The site on this ArnR1-like winged helix-turn-helix domain-containing protein poses a mixed chemical problem. Its helices set hydrophobic side chains among glutamates and arginines, and an adjoining loop is similarly varied. A binder must cover the nonpolar surface without leaving buried charges unpaired.

Target sequence: MGSPSPPDRPDLFVVARFLERLWREGEPMVKTRLQVAANVNYDVFAKYLAWFQSRGLVNLESDADGRDRVAITEKGKRAYRQLVEWINEFVRGERMDGPLWR

Starting nanobody: QGQLVESGGGLVQPGGSLRLSCADAGDEFRFYTVAWYRQAPGKERELVARIYRGGGILYADFVKGRFTISRDNAKSTLYLQMNSLKPEDTAMYYCARRFWSLSGDAYAYWGQGTRVTVSA

Here is the predicted structure of the unmutated complex.
């Protein structure tokens, strides 16, 4: 087990799951809560968090309680939308015209 | 905030043409799937045409080659060229930004619509 270096070739579905949880949250999210939501062990979580930071997709902040919080950046939101749009178009194929969200 | 604004509707005779435009004031237009929908009096809203971020296009069966959807990402504008118009094309026409999340939840933001009336 090496140091928690960012992966060179991240699993893009893992990236998408992390970014979706932060995108859906809408505000900085307690780091341990994010790890639980991502459902990965700590070593994997730490590698991906470092990768997100190195790419400017998230920032770490300390809250008033001294807990670390993860905040998605505007670049991170764009990355999430672009990644999911690509997955939907090229991996999942043509989207069905189901009920529209109001 | 009305971020999608349709224009170009009007009264036209059967066989005529109209070009609808939809301006998106947001800064992420190029990242969305965008679409035209229509709603005739007493009917449910239905898809007319959809254009994906990557350029893929889907038309409803009733279009039958009469309409052409296009987008200009530099101008953040969606277009619908409508030719060979028929009375049954009379409807409110709406543009929408569509997004399906990774989890499969569908999101849409609608414009206020532009009216198209096809009558003698």
């Amino acid at each position: 087990m090496g140091s928690p270096s960012p992966p060179d070739r991240p699993d893009l579905f893992v990236v998408a799951r992390f970014l979706e949880r932060l995108w859906r949250e809408g505000e900085p999210m307690v780091k341990t809560r994010l790890q639980v939501a991502a459902n990965v062990n700590y070593d994997v979580f730490a590698k991906y968090l470092a990768w997100f930071q190195s790419r400017g997709l998230v920032n770490l902040e300390s809250d008033a309680d001294g807990r670390d919080r993860v905040a998605i950046t505007e670049k991170g939101k764009r990355a999430y939308r672009q990644l999911v749009e690509w997955i939907n178009e090229f991996v999942r194929g043509e989207r069905m015209d189901g009920p529209l969200w109001r | 905030q009305g971020q999608l604004v349709e224009s170009g509707g009007g009264l036209v005779q059967p066989g005529g043409s109209l070009r609808l435009s939809c301006a998106d004031a947001g800064d992420e237009f190029r990242f969305y799937t965008v679409a035209w929908y229509r709603q005739a009096p007493g009917k449910e809203r239905e898809l007319v045409a959809r254009i994906y971020r990557g350029g893929g296009i889907l038309y409803a069966d009733f279009v039958k080659g009469r309409f052409t959807i296009s987008r200009d990402n530099a101008k953040s504008t969606l277009y619908l060229q409508m030719n060979s118009l028929k009375p049954e094309d009379t409807a409110m026409y709406y543009c929408a930004r569509r997004f399906w999340s990774l989890s499969g939840d569908a999101y849409a933001y609608w414009g206020q619509g532009t009216r198209v009336t096809v009558s003698a």

Every structure here is computed, and every judgment of binding rests on those predicted interfaces rather than on measurement. Numbering is sequential along each chain and follows no antibody scheme. Each mutant is compared with the incumbent, the best design so far. Substituted residues always belong to the binder, and the partners they touch to the target.

## Mutant 1: positions 32, 53 and 102

Consider tyrosine 32 to tryptophan, arginine 53 to threonine and leucine 102 to glutamine. Tyr32 rests on target Arg81, Arg53 makes only glancing contacts, and Leu102 sits against Ala16, Arg17 and Val84. Predicted binding worsens greatly, and no reliable pose emerges. A polar amide may suit the leucine's site poorly, although the three effects cannot be separated.

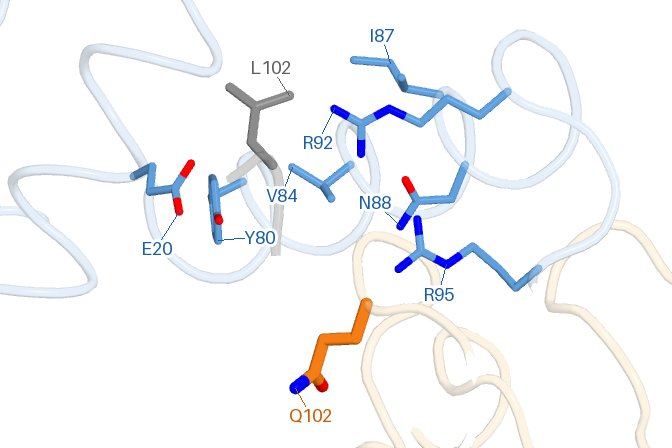
Leucine 102 to glutamine, laid onto the earlier pose, with the old side chain gray, the new one orange and target residues including Tyr80, Val84 and Ile87 blue. These views use one predicted model apiece and draw its polar contacts as dashes; the text follows the consensus of the predictions, so the two can differ.

## Mutant 2: positions 28 and 55

Glutamate 28 to aspartate shortens a CDR1 residue that touches target Arg78 and pairs with Arg81, while glycine 55 to tyrosine enlarges one that grazes Glu89. The computed verdict is neutral, and the incumbent stays. Asp28 keeps the salt bridge and Tyr55 finds no lasting partner, which may explain the small effect.

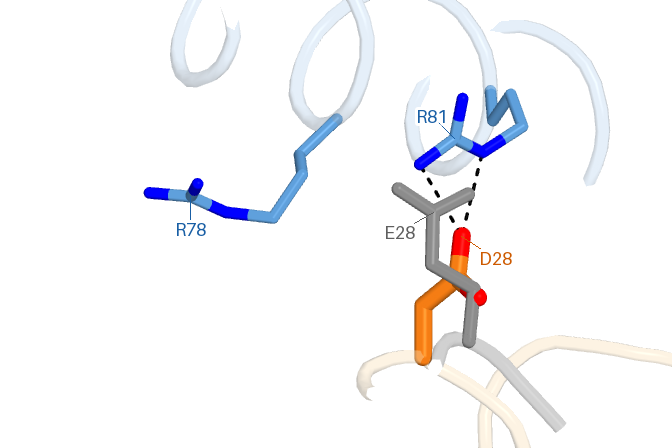
Glutamate 28 to aspartate, beside target Arg78 and Arg81.

## Mutant 3: positions 32 and 100

Tyrosine 32 to arginine alters the contact with target Arg81, and tryptophan 100 to proline replaces a residue that lies against Arg95 and hydrogen-bonds through its backbone to Asn88. The mutant is predicted to be far less able to bind, and cannot be placed confidently. Charge repulsion at position 32 and proline's missing amide hydrogen are both plausible causes.

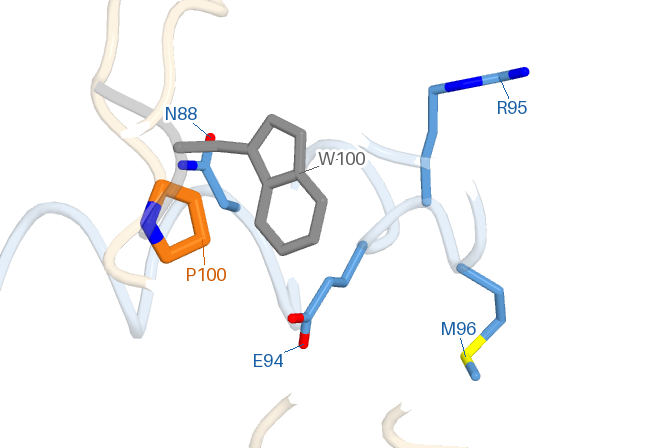
Tryptophan 100 to proline, near target Asn88 and Arg95.

## Mutant 4: positions 50, 101 and 106

The substitutions are arginine 50 to asparagine, serine 101 to isoleucine and alanine 106 to lysine. Ser101 hydrogen-bonds to target Glu20, whereas the others only brush the target's C-terminal loop. Affinity is expected to decrease sharply. The pose is uncertain, so the lost serine hydroxyl is only a candidate explanation.

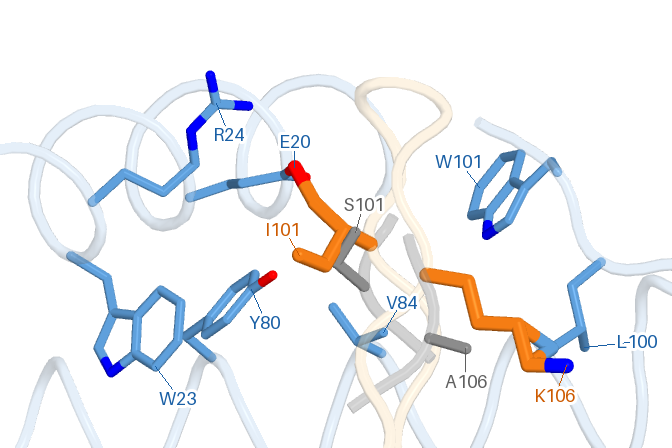
Serine 101 to isoleucine and alanine 106 to lysine, with target Glu20, Trp23 and Trp101.

## Mutant 5: positions 99 and 102

Phenylalanine 99 to arginine accompanies leucine 102 to glutamine. Phe99 nestles among target Trp23, Tyr80, Arg81, Val84 and Glu85, and Leu102 also meets Val84. Modelled binding deteriorates severely, leaving no dependable pose. Making both CDR3 residues polar probably removes much of the hydrophobic contact with the helices.

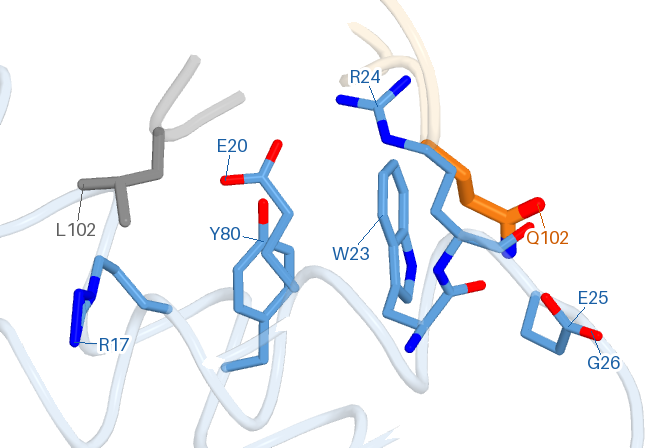
Leucine 102 to glutamine, laid onto the earlier pose, with target Arg17, Glu20 and Trp23.

## Mutant 6: positions 55 and 101

Glycine 55 to isoleucine adds bulk near target Glu89, and serine 101 to glycine deletes the hydroxyl bonded to Glu20. This mutant is expected to bind less tightly than the incumbent. No trustworthy pose is available, but the missing hydrogen bond or a more flexible CDR3 could contribute.

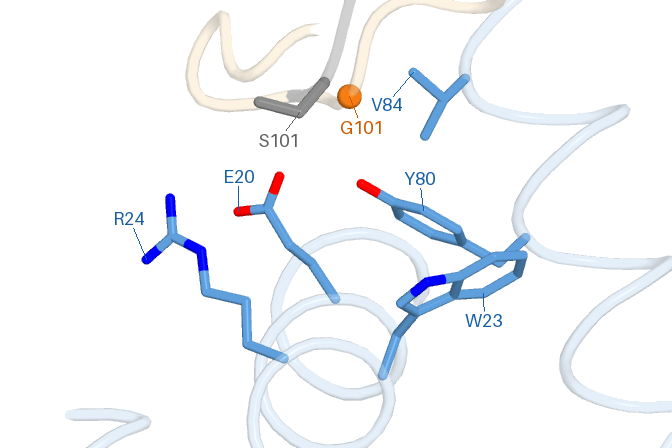
Serine 101 to glycine, near target Glu20, Trp23 and Arg24.

## Mutant 7: positions 52, 53 and 100

Consider tyrosine 52 to lysine, arginine 53 to serine and tryptophan 100 to lysine. Tyr52 lies against target Glu89 and Glu94, Arg53 skims the helix around Glu89, and Trp100 rests on Arg95. Predicted binding improves, and this mutant becomes the incumbent.

Lys100 keeps the backbone bond to Asn88 and, with binder Arg98 and Ala106, now meets target Trp101. Lys52 and Ser53 make little contact. The gain may reflect repacking of the target loop, but no single substitution can be credited.

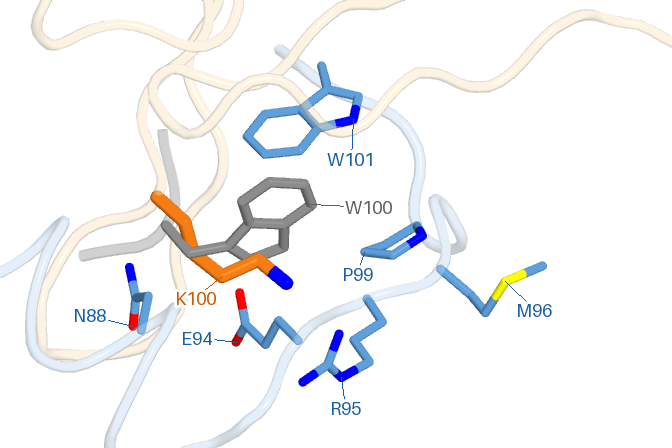
Tryptophan 100 to lysine, with target Asn88, Arg95 and Trp101.

## Mutant 8: position 58

Leucine 58 to lysine puts a charge on a CDR2 residue lying against target Asp97. The predicted verdict is neutral, so leucine is retained. Lys58 forms a salt bridge with Asp97, whose benefit may be offset by the cost of desolvating both charges.

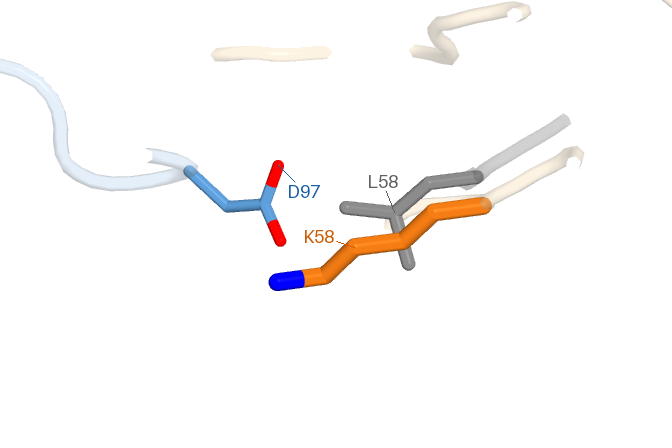
Leucine 58 to lysine, beside target Asp97.

## Mutant 9: positions 98, 102 and 107

This mutant combines arginine 98 to isoleucine, leucine 102 to isoleucine and tyrosine 107 to glutamate. Arg98 pairs with target Asp97 and touches Trp101, Leu102 sits by Ala16 and Val84, and Tyr107 leans on Trp23. The design is predicted to be less able to bind. Ile102 reaches Phe13 and Ile87, and Glu107 pairs with Arg24, but these gains apparently fail to replace the lost Asp97 and Trp23 contacts.

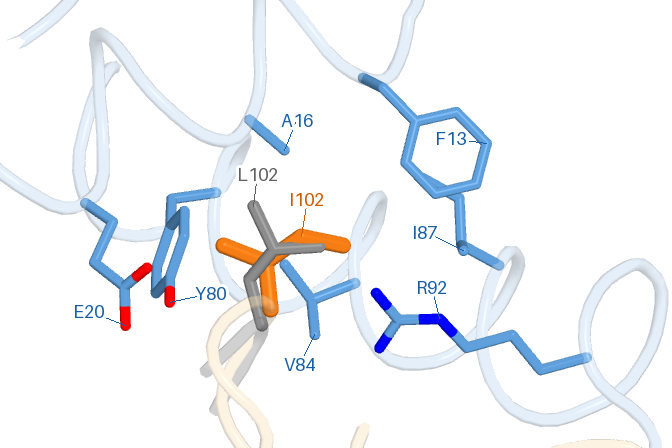
Leucine 102 to isoleucine, among target Phe13, Ala16, Val84 and Ile87.

## Mutant 10: positions 105 and 108

Aspartate 105 to leucine replaces the salt-bridge partner of target Arg24, and alanine 108 to glutamine lengthens a residue grazing Trp101 and Arg102. With both changes, affinity is expected to decrease. Leu105 has no stable partner and Gln108 remains peripheral, suggesting that the lost charge pair matters, although contacts elsewhere also lapse.

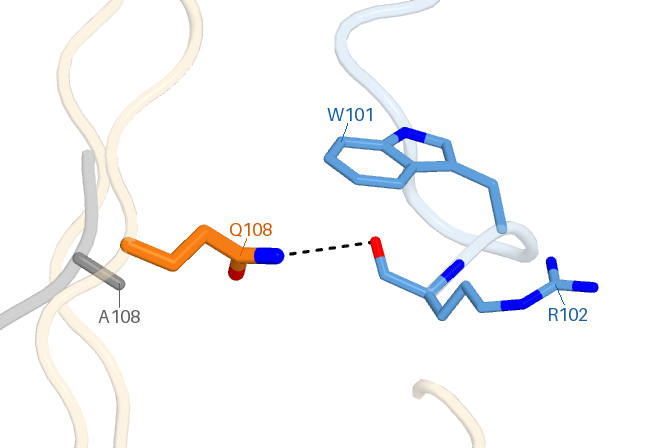
Alanine 108 to glutamine, near target Trp101 and Arg102.

## Mutant 11: positions 98, 100 and 102

Here arginine 98 to valine joins lysine 100 to methionine and leucine 102 to valine. Arg98 pairs with target Asp97, Lys100 touches Trp101, and the Leu102 backbone bonds to Glu20, Tyr80 and Arg92. Computed binding deteriorates. Val98 makes almost no contact, Met100 turns to Arg95, and Val102 loses the Tyr80 bond. Binder Ser101 also releases Glu20, so CDR3 as a whole may be less well seated.

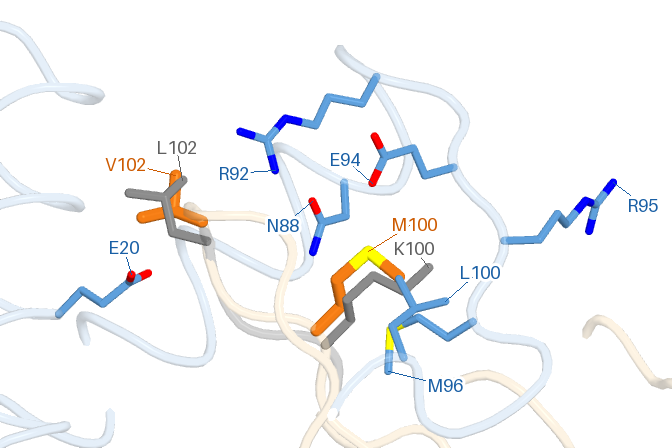
Leucine 102 to valine and lysine 100 to methionine, with target Glu20, Asn88 and Arg95.

## Mutant 12: positions 27, 52 and 107

The substitutions are aspartate 27 to glutamate, lysine 52 to glutamate and tyrosine 107 to aspartate. Asp27 grazes target Arg78, Lys52 grazes Glu94 and Arg95, and Tyr107 covers Trp23. The mutant is predicted to bind far less tightly, with no settled pose. An acid near Glu89 and Glu94 may be repelled, and losing the aromatic ring could add to the cost.

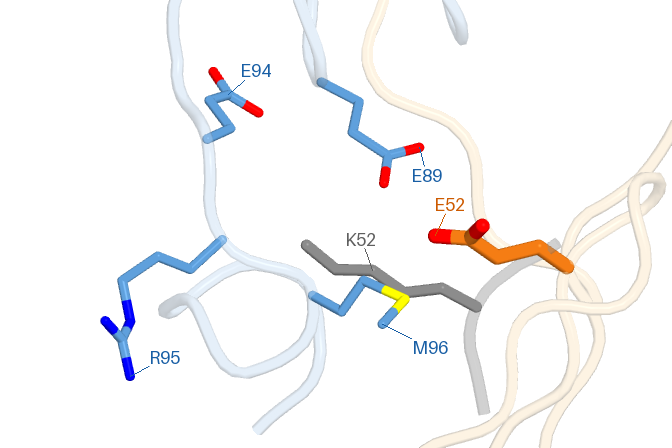
Lysine 52 to glutamate, near target Glu89, Glu94 and Arg95.

## Mutant 13: position 50

Consider arginine 50 to asparagine alone, where the arginine scarcely reaches target Asp97. Predicted binding improves, and the substitution is carried forward. Asn50 hydrogen-bonds to Glu94, while binder Thr33 gains a bond to Glu85 and binder Leu58 meets Met96. The smaller side chain probably lets the target loop settle closer. This also suggests that the companion substitutions account for the loss in mutant 4, though the background differs.

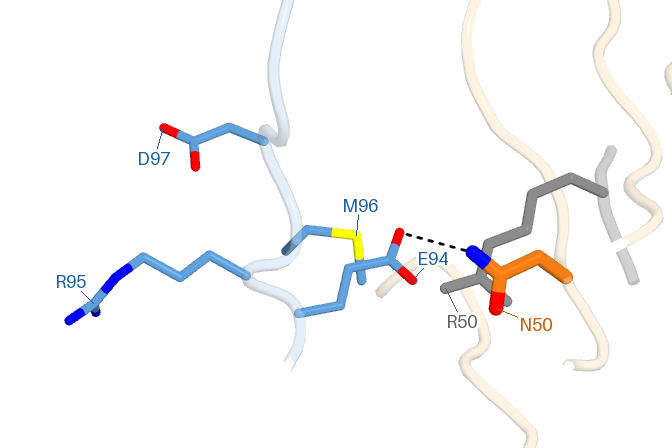
Arginine 50 to asparagine, with target Glu94, Met96 and Asp97.

## Mutant 14: positions 54, 98 and 99

Glycine 54 to isoleucine comes with arginine 98 to proline and phenylalanine 99 to tyrosine. The Gly54 backbone bonds to target Glu89, Arg98 now pairs with Glu94, and Phe99 contacts Trp23, Tyr80, Arg81 and Val84. The modelled verdict is strongly unfavorable. Ile54 and Pro98 exchange those polar interactions for nonpolar contacts, and Tyr99 retains only Trp23. Its hydroxyl may not fit between the helices, while proline could distort CDR3.

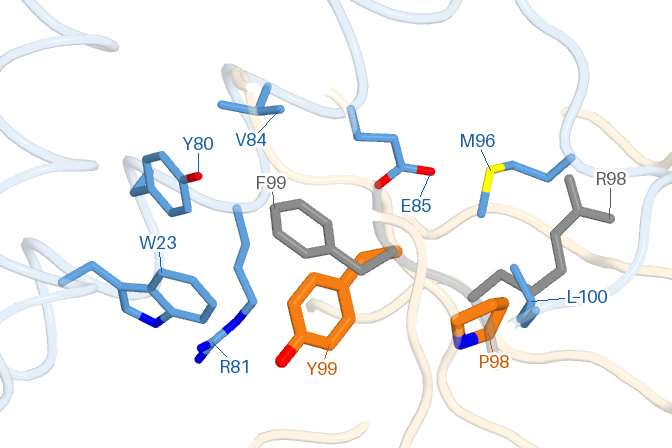
Phenylalanine 99 to tyrosine and arginine 98 to proline, with target Trp23, Tyr80, Val84 and Met96.

## Mutant 15: position 28

Glutamate 28 to aspartate now appears alone, at a residue touching target Arg78 and paired with Arg81. It is predicted to leave the nanobody less able to bind. Asp28 holds no steady contact, and binder Gly54 loses its bond to Glu89. The shorter acid reaches Arg81 in mutant 2, so its tolerance seems to depend on the surrounding interface.

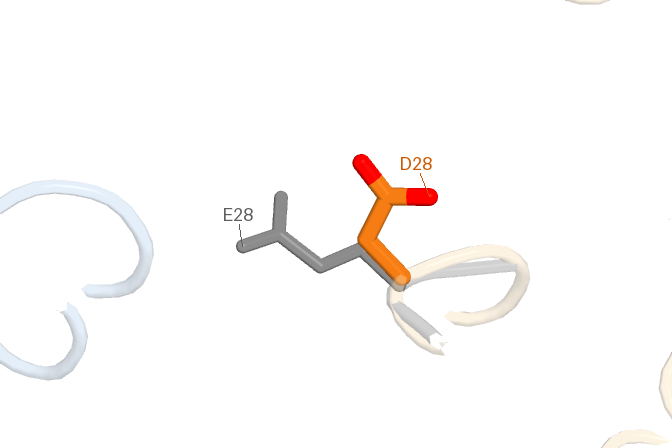
Glutamate 28 to aspartate, with the old binder laid onto the new pose and no target residue near enough to draw.

## Mutant 16: positions 58, 100 and 101

This mutant carries leucine 58 to lysine, lysine 100 to threonine and serine 101 to glycine. Leu58 touches target Met96, Lys100 touches Pro99, and Ser101 engages Glu20 and Trp23. Affinity is expected to fall. Thr100 gains a hydrogen bond to Asp97, but Lys58 and Gly101 make only faint contact. As in mutant 6, removal of the serine is a plausible contributor.

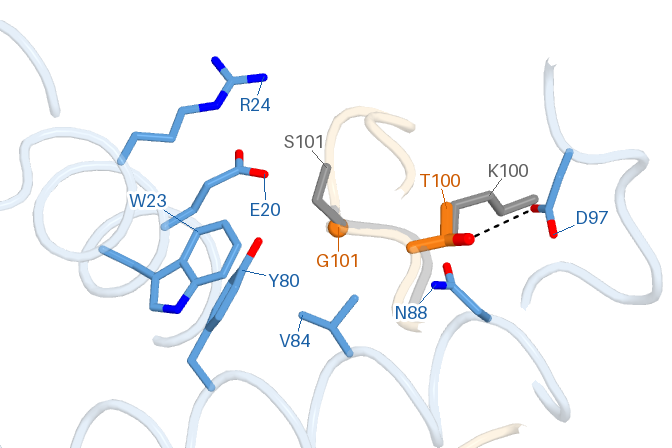
Lysine 100 to threonine and serine 101 to glycine, with target Glu20, Asn88 and Asp97.

## Mutant 17: positions 52 and 98

Lysine 52 to tyrosine and arginine 98 to valine each replace a salt-bridge partner of target Glu94. Computed binding improves, and this mutant becomes the incumbent.

Tyr52 lies against Glu89 and Met96 and hydrogen-bonds to the Glu94 backbone. Val98 meets Met96 and Trp101, as does binder framework residue Tyr37. Burying these nonpolar loop residues plausibly outweighs the lost charge pairs. Val98 lacks these contacts in mutant 11, so its value probably depends on its neighbors.

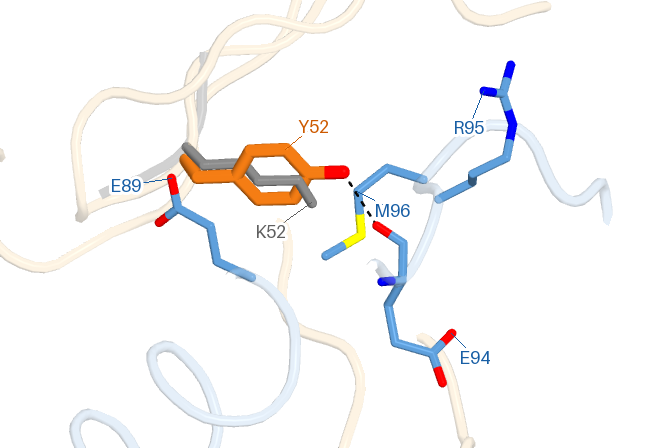
Lysine 52 to tyrosine, with target Glu89, Glu94 and Met96.

## Mutant 18: positions 58 and 99

Leucine 58 to tyrosine changes a residue now resting on target Arg95, and phenylalanine 99 to tyrosine changes the ring lodged among Trp23, Tyr80 and Val84. The mutant is expected to bind far less tightly than the incumbent. The pose shifts, Tyr58 moves to target Gly98 and Pro99, and Tyr99 again keeps only Trp23. The repetition implicates the hydroxyl at position 99, although it is never tested alone.

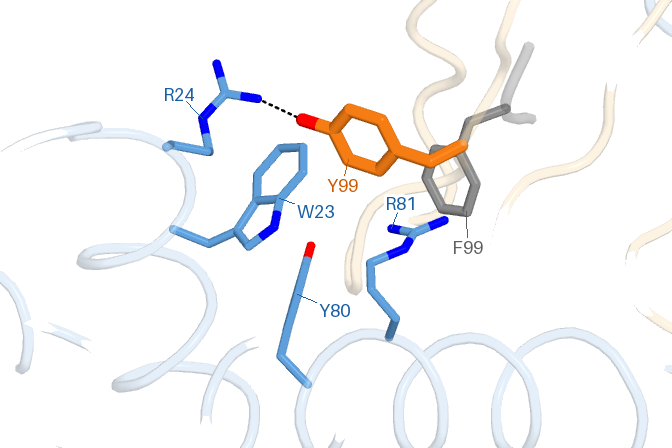
Phenylalanine 99 to tyrosine, with the old binder laid onto the new pose, near target Trp23, Tyr80 and Arg81.

## Mutant 19: positions 101, 106 and 107

Consider serine 101 to asparagine, alanine 106 to serine and tyrosine 107 to leucine. Ser101 bonds to target Glu20, Ala106 touches Trp101 and bonds backbone to backbone with Arg102, and Tyr107 contacts Trp23 and Arg102. Predicted binding worsens greatly. Asn101 touches Glu20 without the hydrogen bond, and Ser106 and Leu107 keep their tryptophan contacts but lose Arg102, suggesting that CDR3 loosens at several points.

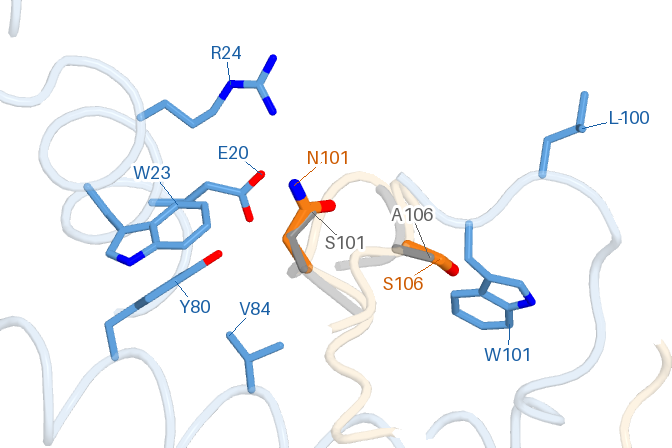
Serine 101 to asparagine and alanine 106 to serine, with target Glu20, Trp23 and Trp101.

## The resulting interface

Mutant 17 is the best design overall. It differs from the start by arginine 50 to asparagine, arginine 53 to serine, arginine 98 to valine and tryptophan 100 to lysine. Its predicted binding is far better, although confidence in the modelled interface is moderate.

Final sequence: QGQLVESGGGLVQPGGSLRLSCADAGDEFRFYTVAWYRQAPGKERELVANIYSGGGILYADFVKGRFTISRDNAKSTLYLQMNSLKPEDTAMYYCARVFKSLSGDAYAYWGQGTRVTVSA

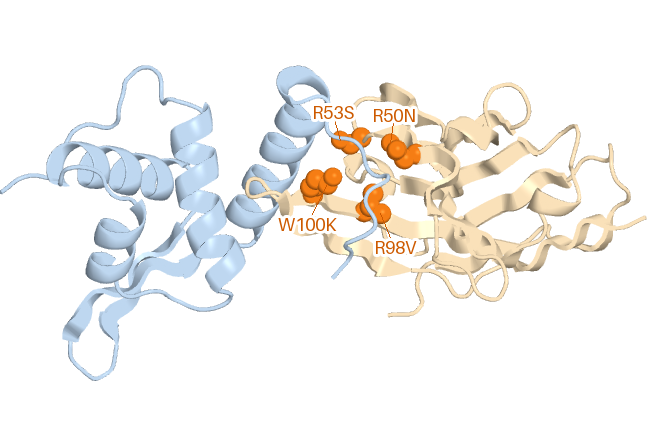
The final complex, with the target pale blue, the binder pale orange and side chains that differ from the start as orange spheres.

Against the target's helices, the predictions favor a CDR3 with phenylalanine at 99 and leucine at 102 for hydrophobic contact, serines at 101 and 103 for hydrogen bonds to Glu20, and tyrosine at 107 against Trp23. They also favor acids facing target arginines, with glutamate at 28 and aspartate at 105.

Against the target's loop, they favor compact, uncharged residues at 50 and 98 and tyrosine at 52, which together surround Met96. Binder Lys100 pairs with target Glu94 while its backbone bonds to Asn88, and the binder's framework helps to cover target Trp101.

The predictions disfavor polar groups at 99 or 102, proline at 98 or 100, acids at 107 and replacement of binder Ser101. Most of these preferences come from combined substitutions, so they are more secure as a pattern than as rules for single positions.